The surface this binder covered was a patch of helices and loops, with aromatic side chains in the middle and charged ones around the rim. It belonged to the target, the pentacotripeptide-repeat region of a PRORP domain-containing protein from cotton (Gossypium).

The target sequence: MLASRKFPNLVTYLILLDGLCKSGKLEDALKIFRAMQNSGLELNITSYTIVIDGLCKVEHIEDAKELFHELSVNVLKPNVYTYAVVFNGFCKE

The starting design, a 94-residue minibinder: SDAKLARRFRLAMRVYLKYMQVLVAELEDALANAATEESRRAISRTIREVRRKIRRARSIAKRVRDKSPPMSELRELFSGLQEAFADLLEKINQ

Co-folded model of the target and the binder:
């Protein structure tokens, strides 16, 4: 599906990521997320937000925490929406 | 369980604190670029207020970690944190 240097446009990628997370295929979603990172495609805050939200919804809270920390390490600036999604994800049971 | 709720509270608090620290950094940049003494005084006042809230939030997080308060207190603290976060988002959007 994903080539090493060429990916679908951003909208198609986000739809795929969201669909995998919602269907419980989180491991596949993470593999694609990491592959996109390594391909040089500029993964944006929205990509991180989708995966973090998916992790929270299946109660993989420690993984979600690690990805949220990764934003700081990679010098990505969360926007207001990102903080809201992550905060609410940690608030929910 | 009490332990699960306490863990989620601490994680949510970490998100809140991180966002508050970003706000302080932005306010410090605004202070450095302020054109009037009135603006500098207002920005400095706001920075002190935000830093005071950060210290209070850290104290609450430490208390939750160290003393494992009962579920009813955790729910009240959680509600207060959710209100503080909503207030922060509202001010940022203005």

All structures and effects on binding here were computed predictions, and none was measured.

The binder started with its first and third helices against the target. Its Val15 and Phe85 sat on the aromatic middle, around target Phe87, while its Lys4 and Arg7 paired with glutamates on the rim. Each candidate was made by mutating the running best, the binder that had fared best so far.

The first mutation, L5K, was expected to weaken binding. Binder Leu5, in the first helix, had only grazed target Glu93. A lysine beside a glutamate sounds attractive, yet the candidate could not be placed reliably on the target. That faint contact did not explain the loss, and leucine stayed.

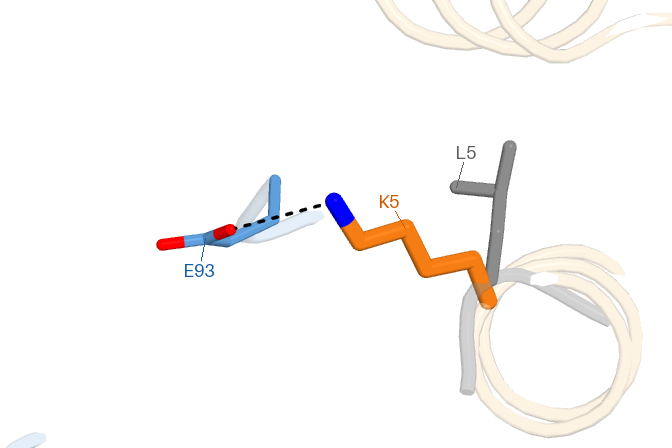
L5K beside target Glu93, with the old side chain in gray, the new one in orange and the target in blue. Each close-up shows one of several predicted models, with close polar atoms joined by dashes; the description keeps to bonds found in a majority of the models.

For K4T with R8V, the computed call was weaker binding than the running best. Binder Lys4 had formed a salt bridge with target Glu59. Binder Arg8 had lain against target Ile61, Lys92 and Glu93 and hydrogen-bonded to the backbone of Gly89 and Lys92. Two short, uncharged replacements probably could not reach those partners. No dependable pose emerged, and both were dropped.

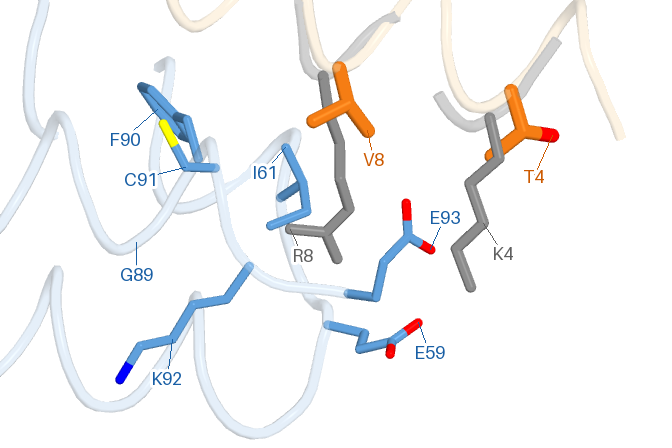
R8V and K4T laid onto the earlier pose, near target Glu59, Ile61, Gly89 and Lys92.

Taken together, K4Y, R7K, L11V and F85L appeared to disfavor binding in the prediction. Binder Lys4 and Arg7 had paired with target Glu59 and Glu62, binder Leu11 had touched target Ile61, Lys65 and Phe90, and binder Phe85 had covered target Tyr83, Ala84 and Phe87. Losing a charge and shrinking two hydrophobic side chains may both have hurt, but the new pose was too uncertain to tell. The starting design remained.

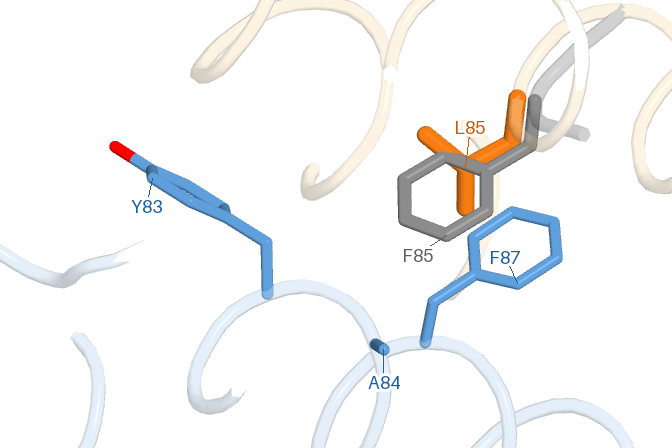
F85L laid onto the earlier pose, with target Tyr83, Ala84 and Phe87.

The predicted effect of F78R was strongly favorable for binding. In the third helix, binder Phe78 had rested on target Cys91. Arginine kept that contact and added packing and a salt bridge with target Glu93, while binder Ala12 gained contacts with target Phe90 and Cys91. A long aliphatic stem with a charged tip plausibly suited this spot, where a nonpolar surface met an acidic loop. The candidate became the running best.

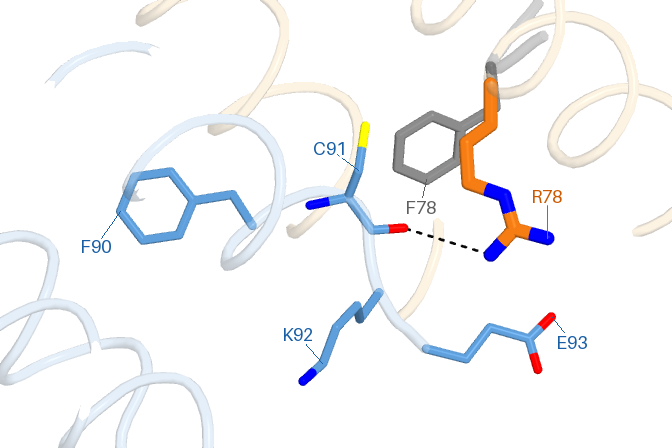
F78R with target Phe90, Cys91, Lys92 and Glu93.

The candidate carrying M13I, Y16F, K18E and V22S behaved as an improved binder when modelled. All four sat in the first helix. Position 13 had no lasting target contact either way, and position 16 stayed on target Phe87. Binder Glu18 kept the lysine's contact with target Phe68 but lost those with Tyr83 and Ser72, and binder Ser22 only brushed the target. Elsewhere, binder Leu5 settled on target Glu93 and binder Tyr19 on target Val80, while binder Arg8 and Ala12 gave up some contact. No single mutation could take the credit, and all four were carried forward.

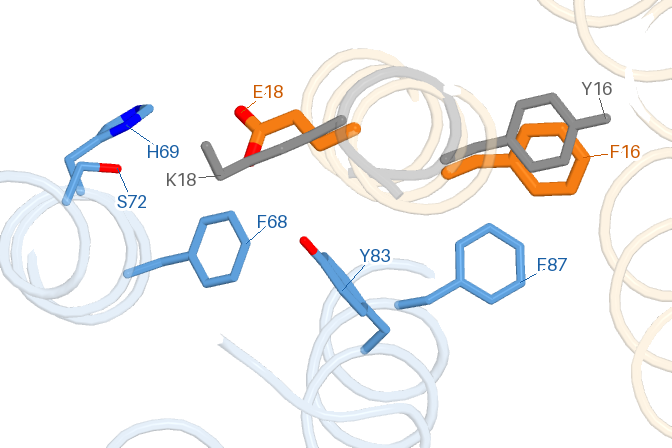
K18E and Y16F with target Phe68, Ser72, Tyr83 and Phe87.

With R7S, R8W, F9Y and F16A, the binder lost much of its predicted affinity. Its two arginines had formed salt bridges with target Glu62 and Glu59, its Phe9 had skimmed target Phe90, and its Phe16 had leaned on target Phe87. Removing charge pairs and an aromatic contact at once may explain why no convincing complex formed. The set was discarded.

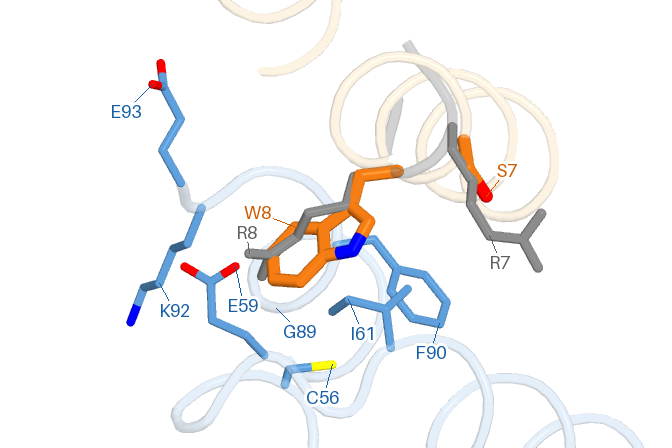
R8W and R7S laid onto the earlier pose, near target Glu59, Ile61, Gly89 and Lys92.

R8V with A12G was expected to weaken binding sharply. Valine could not reproduce binder Arg8's salt bridge or its hydrogen bonds to the target backbone. Glycine removed the methyl group that binder Ala12 had set against target Phe87 and Phe90, and it also tends to loosen helices. The pose became unreliable, and neither mutation was kept.

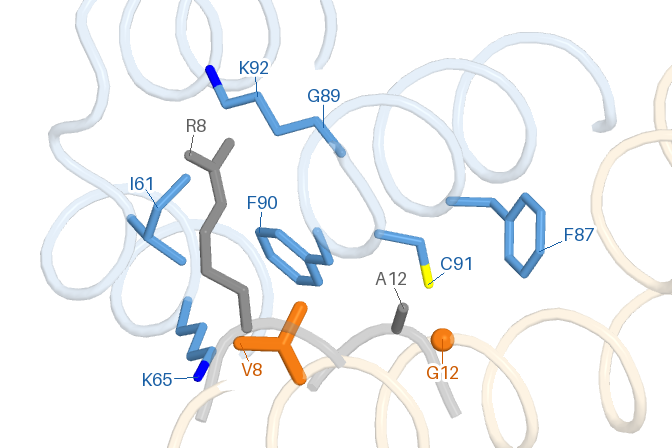
R8V and A12G with target Ile61, Phe87, Gly89, Phe90 and Lys92.

For E26D, the computed call was roughly unchanged binding. Binder Glu26, farther along the first helix, had a salt bridge with target Lys77, and the shorter aspartate made it too. Either acid seemed to serve, so the running best kept its glutamate.

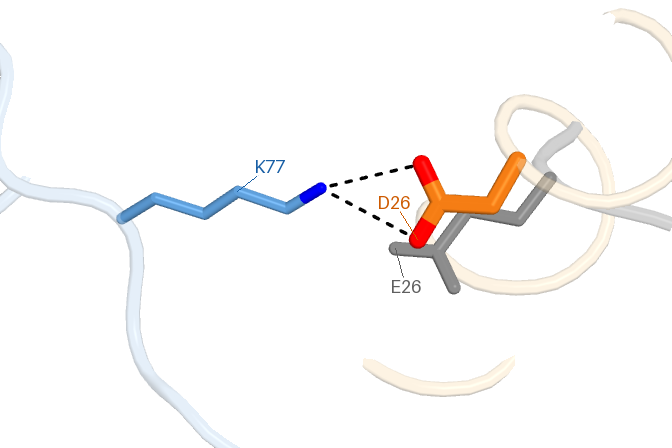
E26D beside target Lys77.

Taken on its own, F16H appeared to disfavor binding in the prediction. Binder His16 still lay against target Phe87, as the phenylalanine had. Its smaller, more polar ring was probably a poorer partner for that hydrophobic side chain, and phenylalanine stayed.

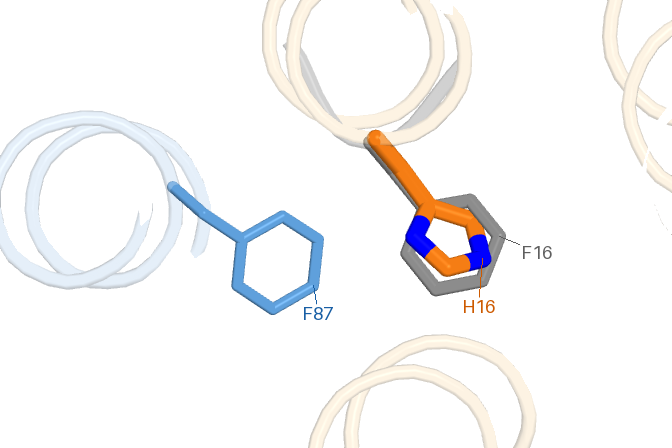
F16H beside target Phe87.

The predicted effect of F16V, R78Y, Q82D and L89Y was strongly unfavorable. Binder Phe16 and Gln82 had both touched target Phe87, binder Arg78 had held target Glu93 and the Cys91 backbone, and binder Leu89 had hardly reached target Val80. Trading a positive charge for a negative one near an acidic loop may have contributed, though there was no trustworthy pose to check. None was adopted.

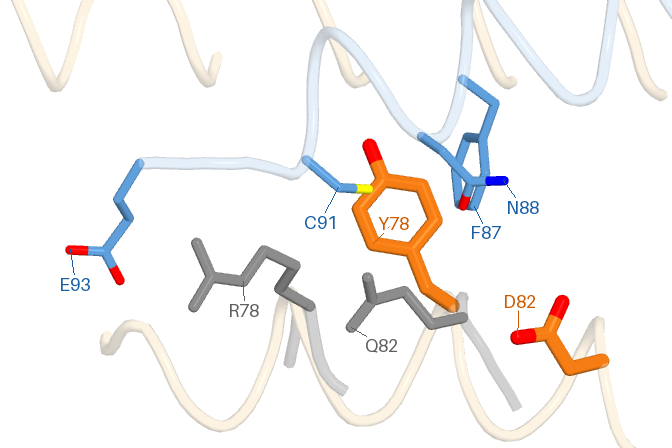
Q82D and R78Y laid onto the earlier pose, with target Phe87, Asn88, Cys91 and Glu93.

The candidate with K4H and Y19V behaved as a badly compromised binder when modelled. By then binder Lys4 only grazed target Glu59, and histidine made no lasting contact. Binder Tyr19 had spanned target Val80 and Tyr83, whereas valine reached only Tyr83. Binder Ile92 picked up target Val80, and binder Leu5 left target Glu93. The missing ring was a plausible cause, though it was not tested alone, and the pair was dropped.

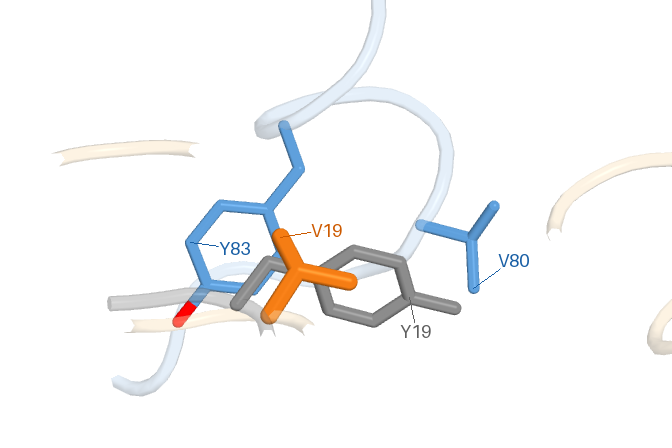
Y19V with target Val80 and Tyr83.

The Q82V version of the binder lost predicted affinity. Binder Gln82, in the third helix, had packed against target Phe87 and Cys91, and valine touched the same residues. The contacts offered no clear reason for the loss, and glutamine was retained.

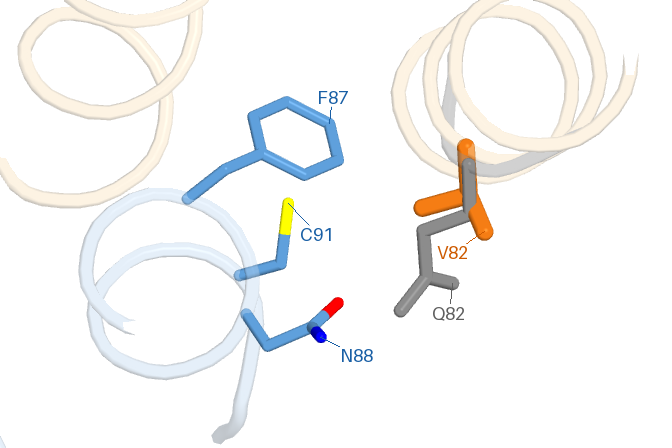
Q82V with target Phe87, Asn88 and Cys91.

V15L was expected to weaken binding greatly. Binder Val15 had nestled among target Phe68, Val86, Phe87 and Phe90. Leucine lost the contact with Phe90, and so did nearby binder Ala12. This suggested a pocket so snug that one extra carbon eased the helix away from the surface. Valine stayed.

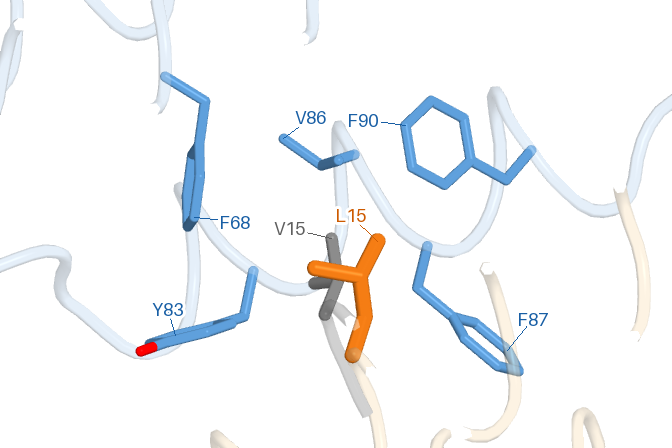
V15L among target Phe68, Tyr83, Val86, Phe87 and Phe90.

For Y19F with L88I, the computed call was improved binding. Binder Phe19 kept the tyrosine's contacts with target Val80 and Tyr83, and position 88, in the third helix, had no persistent target contact before or after. Binder Ile92 newly rested on target Val80. Shedding a hydroxyl may have suited this nonpolar patch, or the isoleucine may have adjusted the binder's own packing. Both mutations joined the running best.

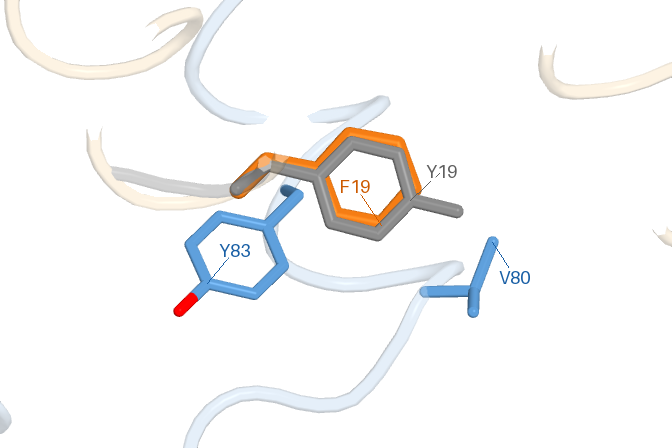
Y19F with target Val80 and Tyr83.

By itself, L81W appeared to disfavor binding strongly in the prediction. Binder Leu81 had pressed on target Phe87 from the third helix, but tryptophan made only glancing contact. The bulky ring probably could not fit where the leucine had, and it was rejected.

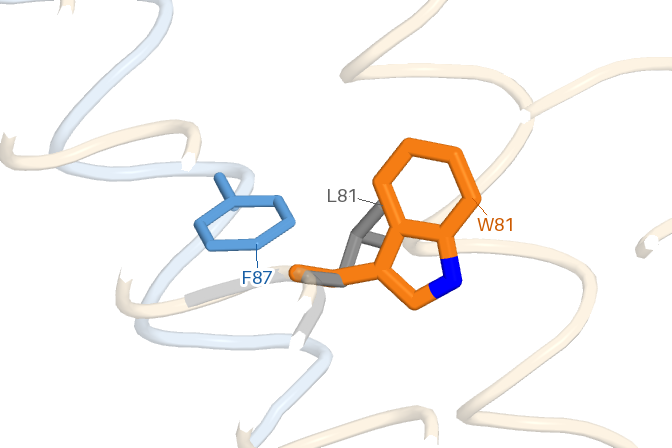
L81W beside target Phe87.

The predicted effect of L11I, A12M, E18W and L81I was very unfavorable. Both isoleucines kept the leucines' partners, and binder Met12 added target Cys91. Binder Trp18 spread beyond target Phe68 and Tyr83 to Leu71, Ser72 and Pro78, and binder Ser22 gained a hydrogen bond to target Tyr83. However, binder Phe19 came off target Val80, and binder Arg78 stopped packing on target Cys91. The added bulk may have disturbed the fit even as it touched more of the target. The running best stood.

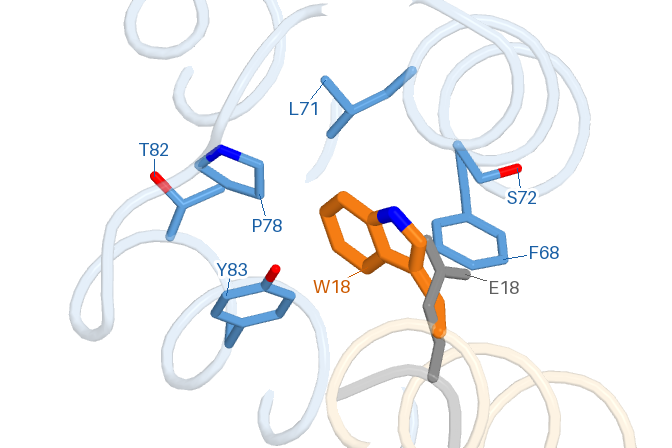
E18W with target Phe68, Leu71, Ser72, Pro78 and Tyr83.

The R8W candidate behaved as a far poorer binder when modelled. Binder Arg8 had paired with target Glu59, packed against Ile61, Phe90 and Lys92, and hydrogen-bonded to the backbone of Gly89, Phe90 and Lys92. Carbonyls exposed at the end of a helix are natural partners for arginine, and a rigid, uncharged tryptophan presumably could not stand in. This mutation alone left the binder without a credible pose, so arginine stayed.

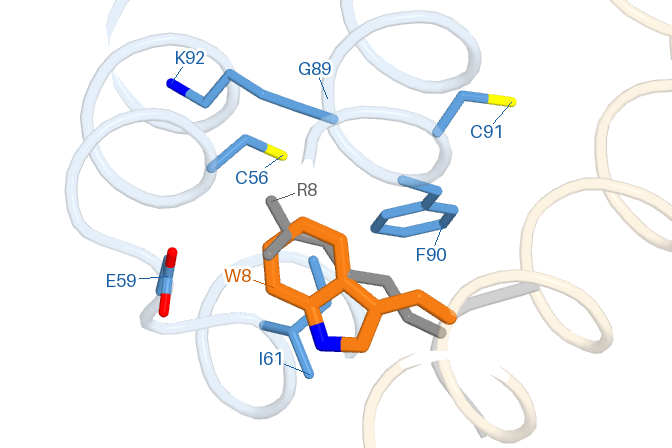
R8W with target Glu59, Ile61, Gly89, Phe90 and Lys92.

With L11W, F19N, R78L and Q82L, the binder suffered a large loss of predicted affinity. Binder Leu11 had sat against target Lys65 and Phe90, binder Phe19 against target Val80 and Tyr83, and binder Gln82 against target Phe87 and Cys91. Tryptophan added bulk, asparagine replaced a nonpolar ring with a small polar group, and leucine could not supply binder Arg78's salt bridge to target Glu93 or its hydrogen bond to the Cys91 backbone. Any of these might have hurt, but the candidate had no reliable pose to show which, and the running best was unchanged.

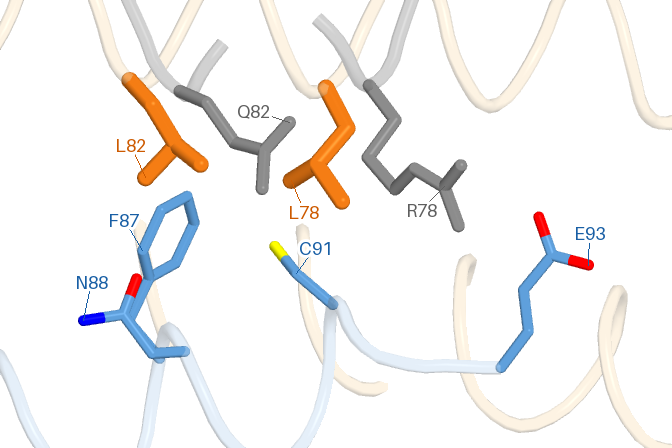
R78L and Q82L laid onto the earlier pose, with target Phe87, Asn88, Cys91 and Glu93.

Together, R7K, R8E, R78F and F85Y were expected to weaken binding severely. The binder's arginines at 7, 8 and 78 had paired with target Glu62, Glu59 and Glu93, respectively. Lysine preserved the first charge, but glutamate reversed the second and phenylalanine erased the third. Position 85, which had lain on target Tyr83, Ala84 and Phe87, gained a hydroxyl. The charge changes were the likeliest cause, though the complex was too uncertain to confirm it, and the candidate was set aside.

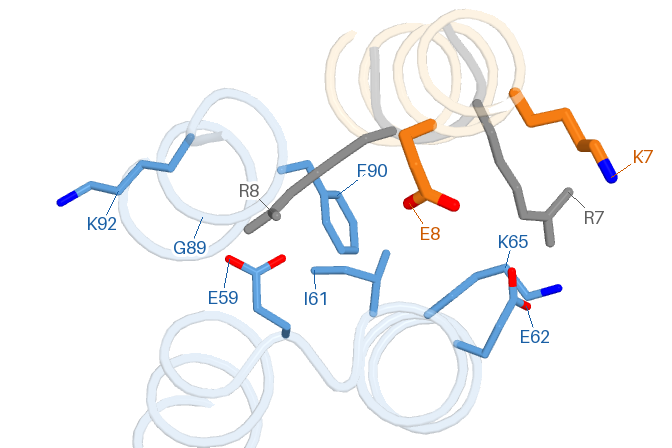
R8E and R7K laid onto the earlier pose, near target Glu59, Glu62, Lys65 and Lys92.

The best design overall was the one that gained Y19F and L88I, on top of F78R, M13I, Y16F, K18E and V22S. It was predicted to bind far better than the start, with a confidently modelled interface.

The final sequence: SDAKLARRFRLAIRVFLEFMQSLVAELEDALANAATEESRRAISRTIREVRRKIRRARSIAKRVRDKSPPMSELRELRSGLQEAFADILEKINQ

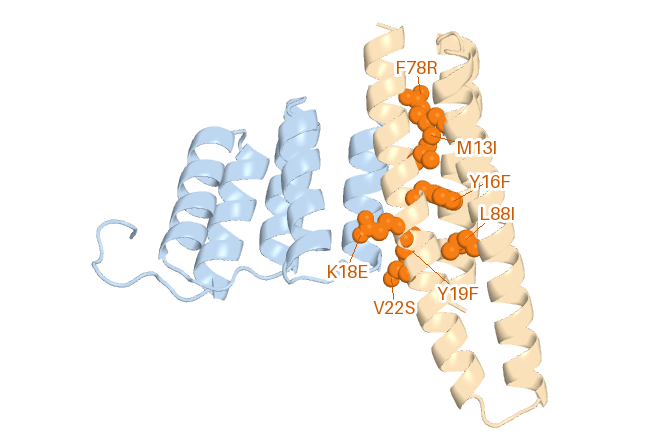
The whole final complex, with the target in pale blue, the binder in pale orange and the side chains that differ from the start as orange spheres.

Against this target, the predictions favored a closely fitted hydrophobic center. On the binder, that meant small Ala12 and Val15 against target Phe87 and Phe90, flanked by Leu11 and Leu81, with phenylalanines at 16, 19 and 85 covering the stretch from target Val80 to Phe87. Leucine at binder position 15, tryptophan at 81, histidine at 16 and valine in place of Gln82 each weakened predicted binding on its own.

At the rim, they favored long, positive side chains facing the target's glutamates. Binder Arg8 and Arg78 had the clearest support, each combining a salt bridge, to target Glu59 and Glu93 respectively, with hydrogen bonding to the target backbone. Binder Arg7 and Arg75 also formed salt bridges, though neither was tested alone, and either acid at binder position 26 suited target Lys77. The changes to avoid, by these predictions, were replacing the arginines at 8 and 78, crowding the snug center, and swapping its aromatic rings for smaller or more polar side chains.